# Mutating a minibinder against a DUF4411 family protein

The target is a protein of the DUF4411 family. Its site combines a largely nonpolar surface, formed by helices and neighbouring loops, with a more polar stretch bearing charged side chains. The partner was a helical minibinder of 90 residues.

Target sequence: MYVFDTNSLSIILKHYYPKRFPSLWNRVNEMLRNGTIILVRESYNEIINFNARKDPVKPIVKDRPTQWAKKNKRLFFAPSAEELQFVNEIFAVAHFQQLIEMQKILSGRPVADPFVIAKAKVEHGIVVTEESYKENAAKIPNVCEHFGIECINLEDFMQKENWQF

Starting binder: MTARELMNKYYPAELADEIINLAEDIKDGKISLDEIDKAELKAYLAAVNSVLQDEAEEDDDIDLSELRELFDAMIEAYKEIERREREANQ

Computed backbone of the complex, before any changes:
């Protein structure tokens, strides 16, 4: 099973319209329905919540990813207690305290990355992200390597699942 | 809905109580910042942030003020812990 980070899901939503890619969406919907692809509630919050405090000068524009997420909220799973405990383990590694942008939390913005990793750890899944491994960085691939979690990009995911559309 | 009840929509009662008890102890000055596990506080901040965001998105007129006050207290504690660490490293 795979846990998509928010950006990987957003790429699918933005670049692969159901009207233009019906066979892709048949496959995606099957994998979401049977639990092969798992999404976390914090990714829902990132897609539809831009900030709990509104910018008074910016208009709110509902785009297709937001519309899809709202219709499909039941596919975004809340974290378990075990997953929150693993988030604590991530932050207990001093280097990875930088992974979480406290500036986002301090400003009321959504933060999904540690919950994506924690879901994959607890469920023995694979993280799907476009973030690249970089030595000494504290990004998703670095955390996954440290904790022995498999981490792949969308191209690797599509190859692994033999996606040809 | 109380802060505990809101957290318990998402987490088992024991964990919801742990998070809220820490937040209340911080707000009421019942715990020294030196006693707080920074990693745990960060994880609990992330959890409360997520609950506030999910509940704020709903159309229901749910009162979030108690949970938001506790969240703000946890934020101020985290900032002070960070400030003290920077001071100790100079």
């Amino acid at each position: 099973m795979y846990v998509f980070d928010t950006n990987s899901l957003s790429i699918i939503l933005k670049h692969y319209y159901p009207k233009r890619f019906p066979s892709l969406w048949n496959r995606v919907n099957e994998m979401l329905r049977n639990g092969t692809i798992i999404l976390v509630r914090e990714s829902y919050n990132e897609i539809i919540n831009f900030n709990a405090r509104k910018d008074p000068v910016k208009p709110i524009v509902k785009d297709r990813p937001t519309q899809w997420a709202k219709k499909n909220k039941r596919l975004f799973f809340a974290p378990s207690a075990e997953e929150l405990q693993f988030v604590n383990e991530i932050f207990a590694v001093a280097h990875f305290q930088q992974l979480i942008e406290m500036q986002k939390i301090l400003s009321g913005r959504p933060v999904a990355d540690p919950f994506v990793i924690a879901k994959a750890k607890v469920e023995h899944g694979i993280v799907v992200t476009e973030e690249s491994y970089k030595e000494n960085a504290a990004k998703i691939p670095n955390v996954c390597e440290h904790f022995g979690i498999e981490c792949i990009n969308l191209e690797d995911f599509m190859q692994k699942e033999n996606w040809q559309f | 809905m109380t802060a505990r009840e809101l957290m318990n929509k998402y987490y088992p009662a024991e964990l919801a109580d742990e998070i809220i008890n820490l937040a209340e102890d911080i707000k009421d000055g019942k715990i020294s910042l030196d006693e707080i596990d920074k990693a745990e506080l960060k994880a609990y901040l992330a959890a409360v942030n997520s609950v506030l965001q999910d509940e704020a998105e709903e159309d229901d007129d749910i009162d979030l003020s108690e949970l938001r006050e506790l969240f703000d207290a946890m934020i101020e504690a985290y900032k002070e812990i960070e400030r003290r660490e920077r001071e100790a490293n100079q």

All structures and binding effects described here were computed rather than measured, so experiments might tell a different story. Each variant carried one binder mutation and was compared with the template, the best design up to that point.

## Helix 2 and the edges of the interface

Leu15Tyr scored far below the template, which was still the starting design. The leucine, in the binder's helix 2, had packed against target Ala81 and Leu84. With tyrosine the binder adopted a different pose, in which the new side chain lay against target His15 and Tyr17 and hydrogen-bonded to the histidine. The original arrangement may have had no room for the ring.

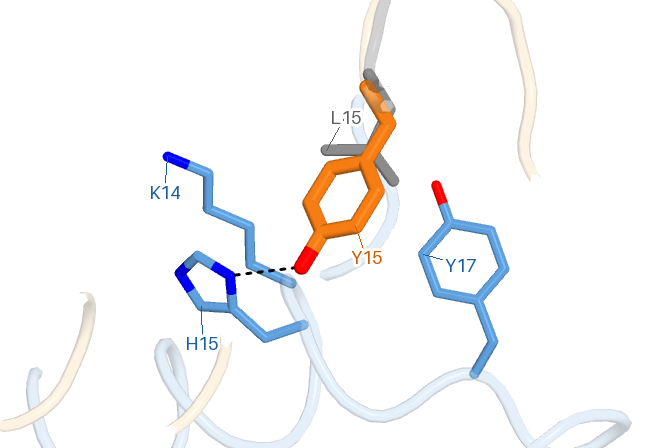
Leu15Tyr near target Lys14, His15 and Tyr17, with the old binder laid onto the new pose, the old side chain gray, the new one orange and target residues blue. The close-ups each come from a single predicted structure, whose polar contacts are dashed; the description keeps to bonds found in a majority of the models.

Leu15Glu made predicted affinity fall steeply, and the binder could not be placed with confidence. A carboxylate is a poor partner for target Ala81 and Leu84. Together, the two substitutions suggested that this position suits a nonpolar side chain of moderate size.

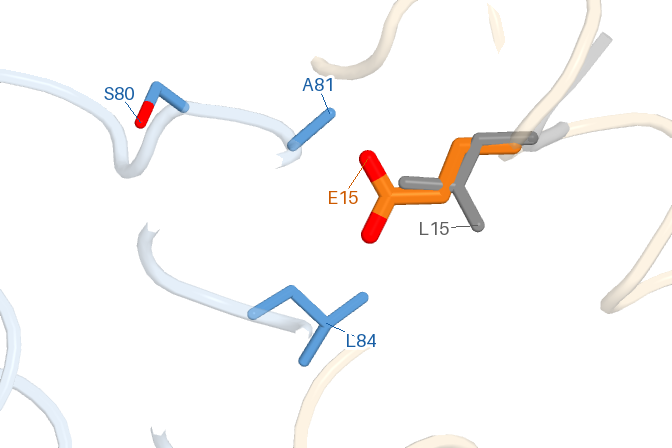
Leu15Glu laid onto the earlier pose, beside target Ser80, Ala81 and Leu84.

Gln53Asn, in helix 3, weakened the modelled interaction. The glutamine had packed on target Pro110 and hydrogen-bonded to the backbone of target Gly108 and Arg109. Asparagine touched target Pro110 and Asn45 but lost those bonds, probably because its amide sits one carbon closer to the helix. New contacts from binder Asn49 and Ser50 did not compensate.

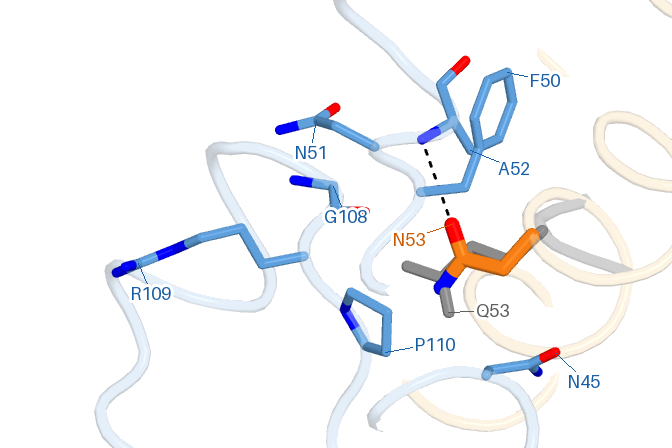
Gln53Asn among target Asn45, Gly108, Arg109 and Pro110.

Ile19Glu was predicted to destabilize the complex severely and left the pose uncertain. This helix 2 isoleucine had only grazed target Leu84, so lost contact explained little. The charge may instead have disturbed the binder's own packing.

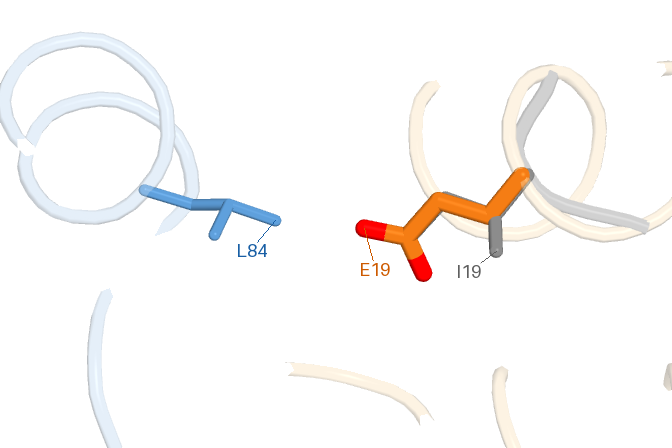
Ile19Glu laid onto the earlier pose, near target Leu84.

With Phe71Tyr, in helix 4, predicted affinity dropped sharply. Phenylalanine had rested on target Ile105. Tyrosine kept that contact, hydrogen-bonded to the same residue's backbone and also reached target Arg53. These gains did not explain the result, a reminder that an extra hydrogen bond need not improve a design.

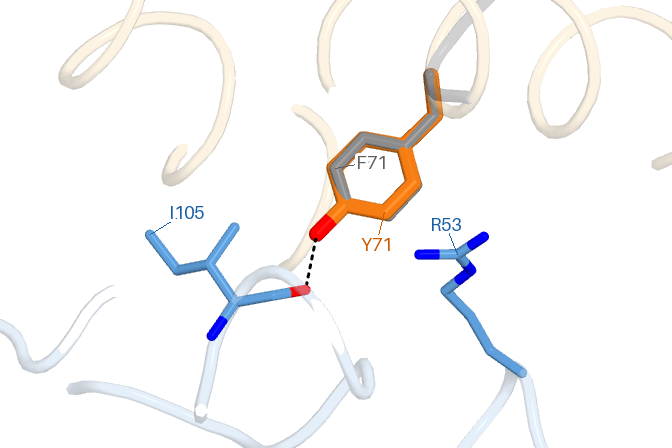
Phe71Tyr beside target Arg53 and Ile105.

## The hydrophobic patch and its surroundings

Ala46Leu scored above the starting design and became the template. From the middle of helix 3, alanine had reached only target Phe115. Leucine kept that partner and extended to target Phe91, Ile105, Val111 and Pro114, apparently filling a hydrophobic pocket that a methyl group had left mostly empty. Elsewhere, binder Lys42 and Tyr78 gained hydrogen bonds to target Gln97, while binder Leu15 lost touch with target Leu84.

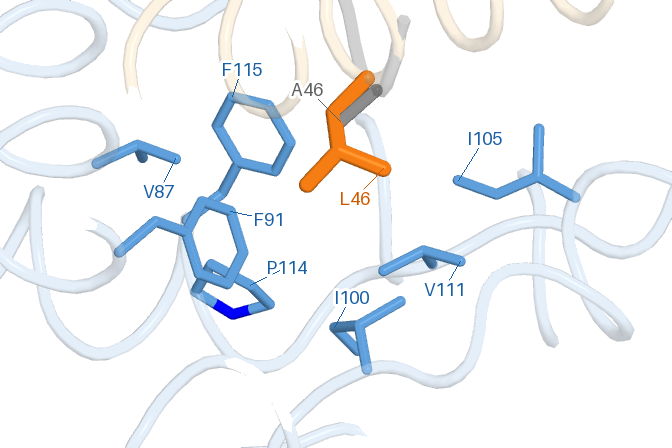
Ala46Leu among target Phe91, Ile105, Val111, Pro114 and Phe115.

Ala43Leu, one helical turn away, made the modelled interaction much weaker. Alanine had sat against target Val87 and Asn88, and leucine added target Leu84. However, binder Ala39 came away from target Phe91 and Ala92, and binder Lys42 lost its bond to the backbone of target Gln97. The helices probably approached so closely here that extra bulk pried them apart.

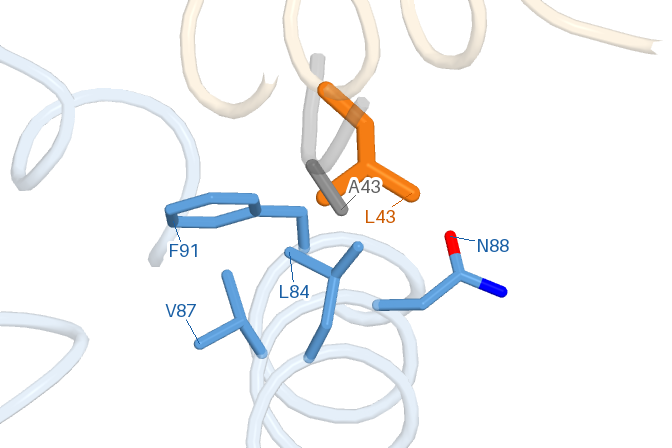
Ala43Leu facing target Leu84, Val87, Asn88 and Phe91.

Leu46Ile scored far below the template. Isoleucine retained most of leucine's pocket partners but missed target Pro114. Distant contacts shifted too, with binder Asp54 and Glu57 no longer packing on target Arg41 and Tyr44, respectively. The two side chains are equal in size, so shape was the likely cause: isoleucine branches next to the backbone, which changes its fit and suits a helix less well.

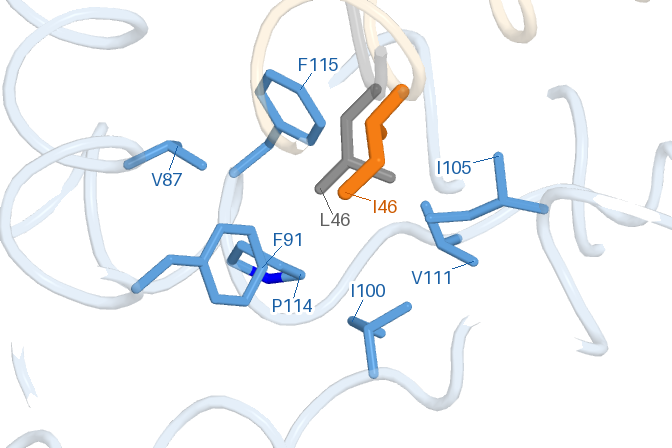
Leu46Ile among target Phe91, Ile105, Val111, Pro114 and Phe115.

Leu46Ser also brought a large fall in predicted affinity. Like the original alanine, serine touched only target Phe115, and it offered a polar hydroxyl to nonpolar surroundings. The pocket seemed to need leucine's combination of reach, shape and hydrophobicity.

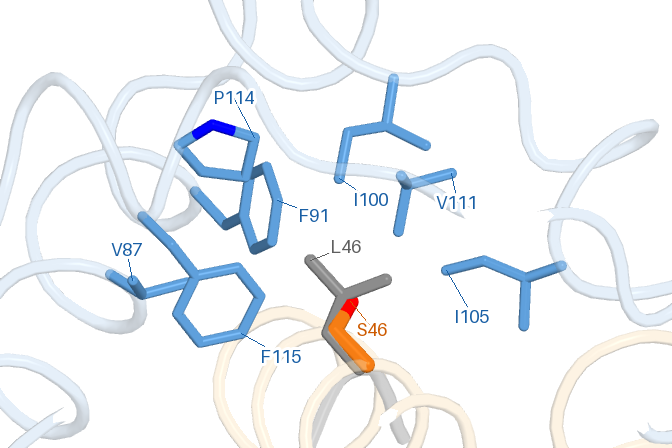
Leu46Ser with target Phe91, Ile105, Val111, Pro114 and Phe115.

Pro12Met, in the loop before helix 2, was predicted to destabilize the complex greatly. Proline had packed on target Ala81, whereas methionine found no lasting partner on the target. Proline's ring restricts the backbone, so the mutation may have loosened the loop as well as removing a contact.

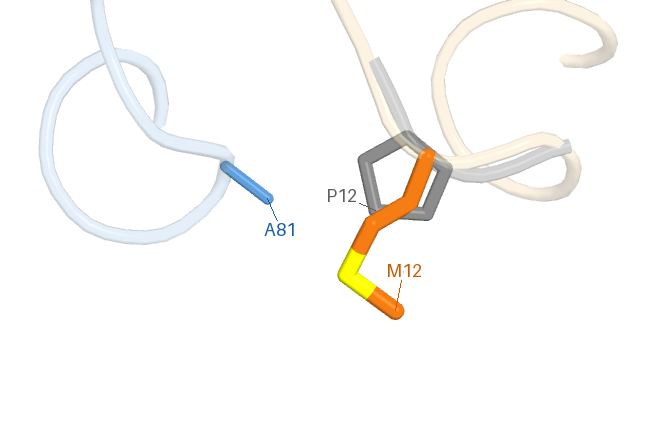
Pro12Met near target Ala81.

Lys42Leu raised predicted affinity and was carried forward, together with Leu46, as the new template. This helix 3 lysine had lain across target Phe91, Ile100 and Met102 while hydrogen-bonding to target Gln97 and the backbone of Ile100. Leucine gave up the bonds and packed against all of these residues. The surface probably suited lysine's hydrocarbon stem better than its charged tip, which is costly to withdraw from water. Binder Lys38 gained a hydrogen bond to target Gln97 as binder Tyr78 lost its own, and binder Arg68 bonded to the backbone of target Ala52.

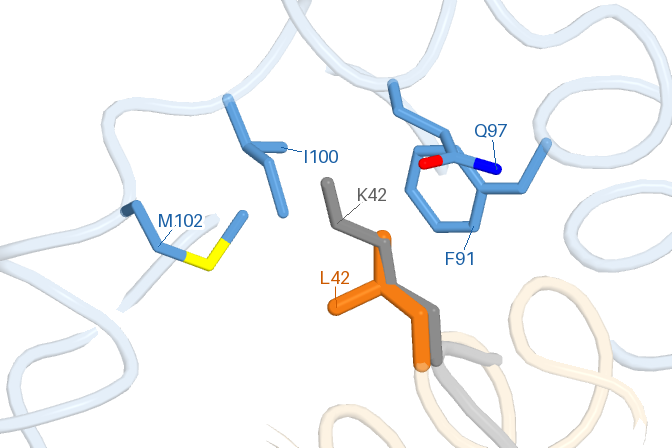
Lys42Leu against target Phe91, Gln97, Ile100 and Met102.

Ala39Ser left predicted affinity about level, and the template was kept. Near the start of helix 3, serine preserved alanine's packing on target Phe91 and Ala92 and added a hydrogen bond to target Asn88. That bond may simply have replaced one to water.

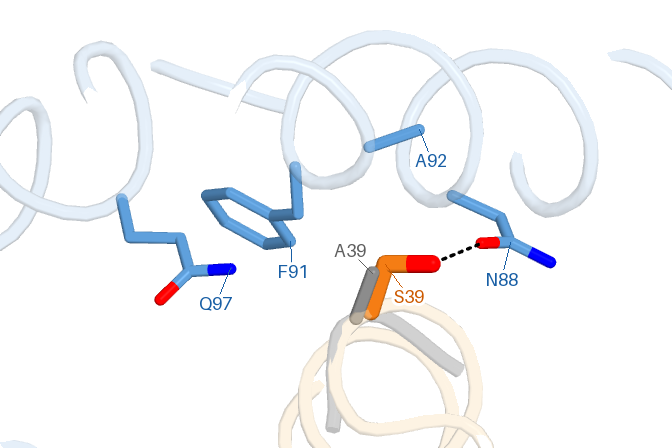
Ala39Ser beside target Asn88, Phe91, Ala92 and Gln97.

Leu45Ile scored on a par with the template and was not retained. Both side chains merely brushed target Ile105, although binder Leu46 lost its contact with target Val111 in the variant. The swap that had been so costly at position 46 was tolerated next door, presumably because this residue pointed away from the pocket.

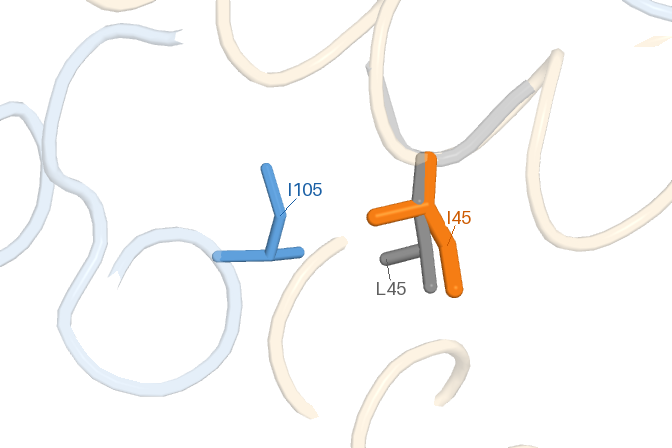
Leu45Ile near target Ile105.

Glu40Gln made no appreciable difference to the modelled interaction and was set aside. This helix 3 residue hydrogen-bonded to target Asn88 through its backbone, which glutamine did equally well. The side chain's charge appeared to matter little.

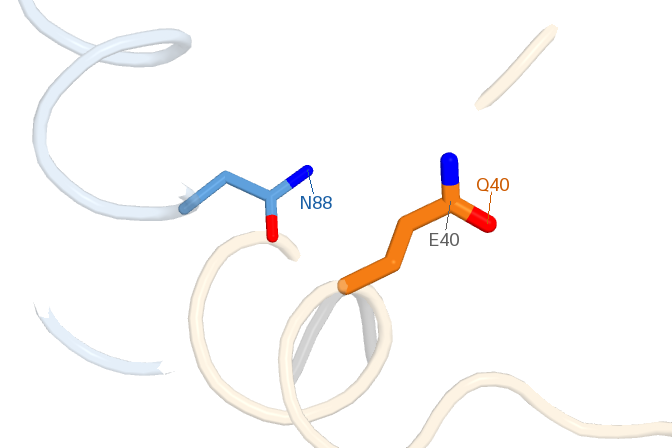
Glu40Gln beside target Asn88.

## The end of helix 3, the following loop and helix 4

With Glu57Asp, predicted affinity held roughly steady, so the template stood. Near the end of helix 3, the shorter acid kept the salt bridge to target Lys73 and both the hydrogen bond and packing with target Tyr44. It lost contact with target Ile48 and a backbone hydrogen bond to target Lys58, which seemed dispensable.

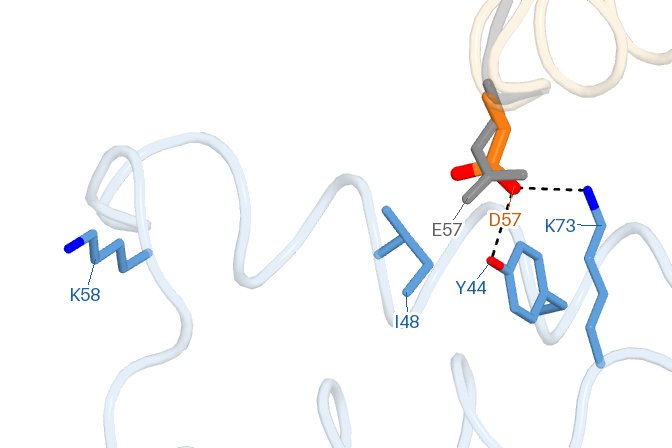
Glu57Asp among target Tyr44, Ile48, Lys58 and Lys73.

Ile62Leu scored much like the template and was not adopted. Neither side chain made sustained contact with the target from this loop, so a conservative swap had little to change.

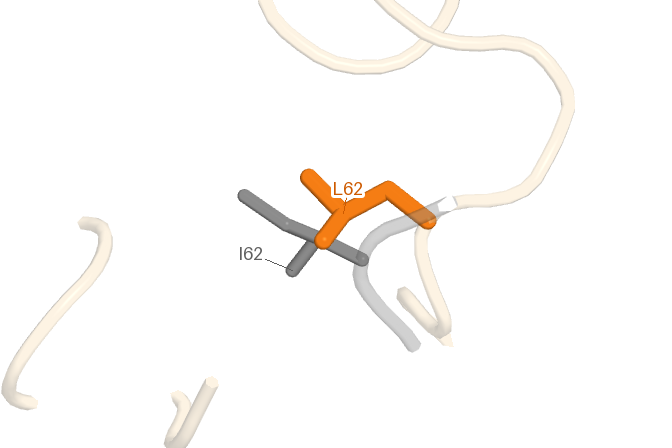
Ile62Leu, with no target residue close enough to be drawn.

Asp59Ser, in the same loop, was predicted to leave the complex about as stable as before and was likewise dropped. Aspartate and serine each only skimmed target Lys58, suggesting that the nearby opposite charges had contributed little.

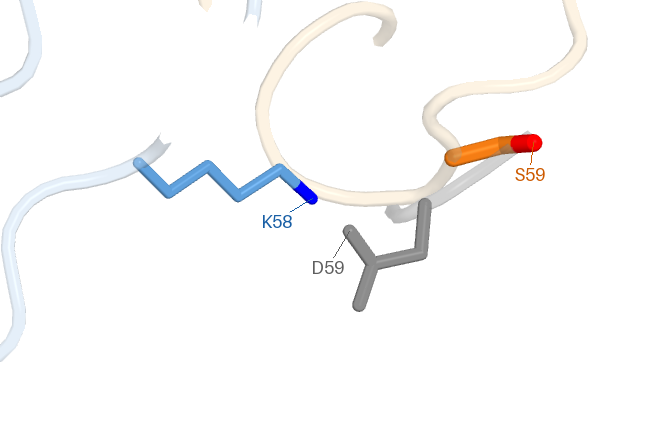
Asp59Ser near target Lys58.

Ile75Pro left the modelled interaction essentially unchanged and did not replace the template. Proline packed on target Ile105 and Leu106, as isoleucine had. Small gains and losses occurred elsewhere, including looser packing of binder Leu46 in its pocket. Proline usually disrupts a helix, so its apparent tolerance in helix 4 deserved caution.

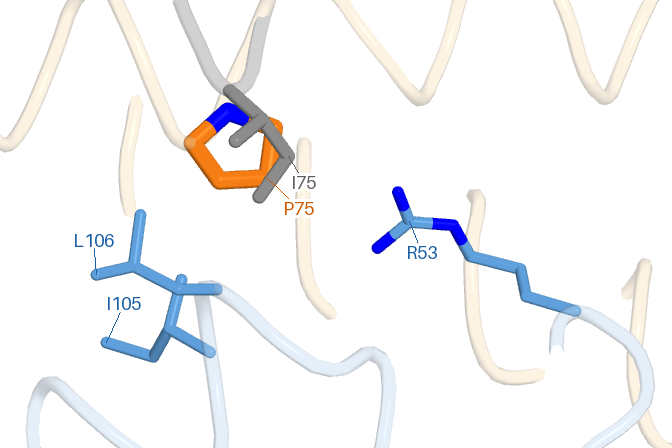
Ile75Pro with target Arg53, Ile105 and Leu106.

## The complete interface

The best design overall carried Ala46Leu and Lys42Leu. It scored far above the starting binder, and its interface was predicted with confidence.

Final binder: MTARELMNKYYPAELADEIINLAEDIKDGKISLDEIDKAELLAYLLAVNSVLQDEAEEDDDIDLSELRELFDAMIEAYKEIERREREANQ

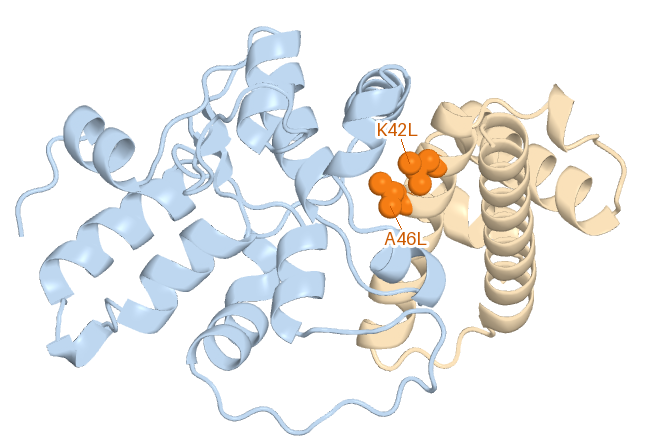
The whole final complex, with the target pale blue, the binder pale orange and the side chains that differ from the start as orange spheres.

The predictions favored an interface built on the binder's helix 3, with leucines covering the target's hydrophobic patch. Leu46 filled the pocket lined by target Phe91, Ile105, Val111, Pro114 and Phe115, where alanine, serine and isoleucine all scored lower. Leu42 covered target Phe91, Ile100 and Met102 and scored above lysine despite giving up hydrogen bonds. Between them, binder position 43 did best kept small, while position 39 accepted alanine or serine.

On the polar side, the models preferred glutamine at binder position 53, long enough to reach the target's loop backbone at Gly108. Binder Asp54 paired with target Arg41, though it was never varied, and either acid at position 57 served target Lys73. At the edges, the predictions favored keeping binder Pro12 and Leu15 against target Ala81, along with Ile19 and Phe71.

The changes to avoid, by these predictions, were negative charge at binder positions 15 and 19, tyrosine at 15 or 71, methionine at 12, extra bulk at 43 and a shorter amide at 53. The gains came from matching nonpolar side chains to nonpolar surface where there was room for them.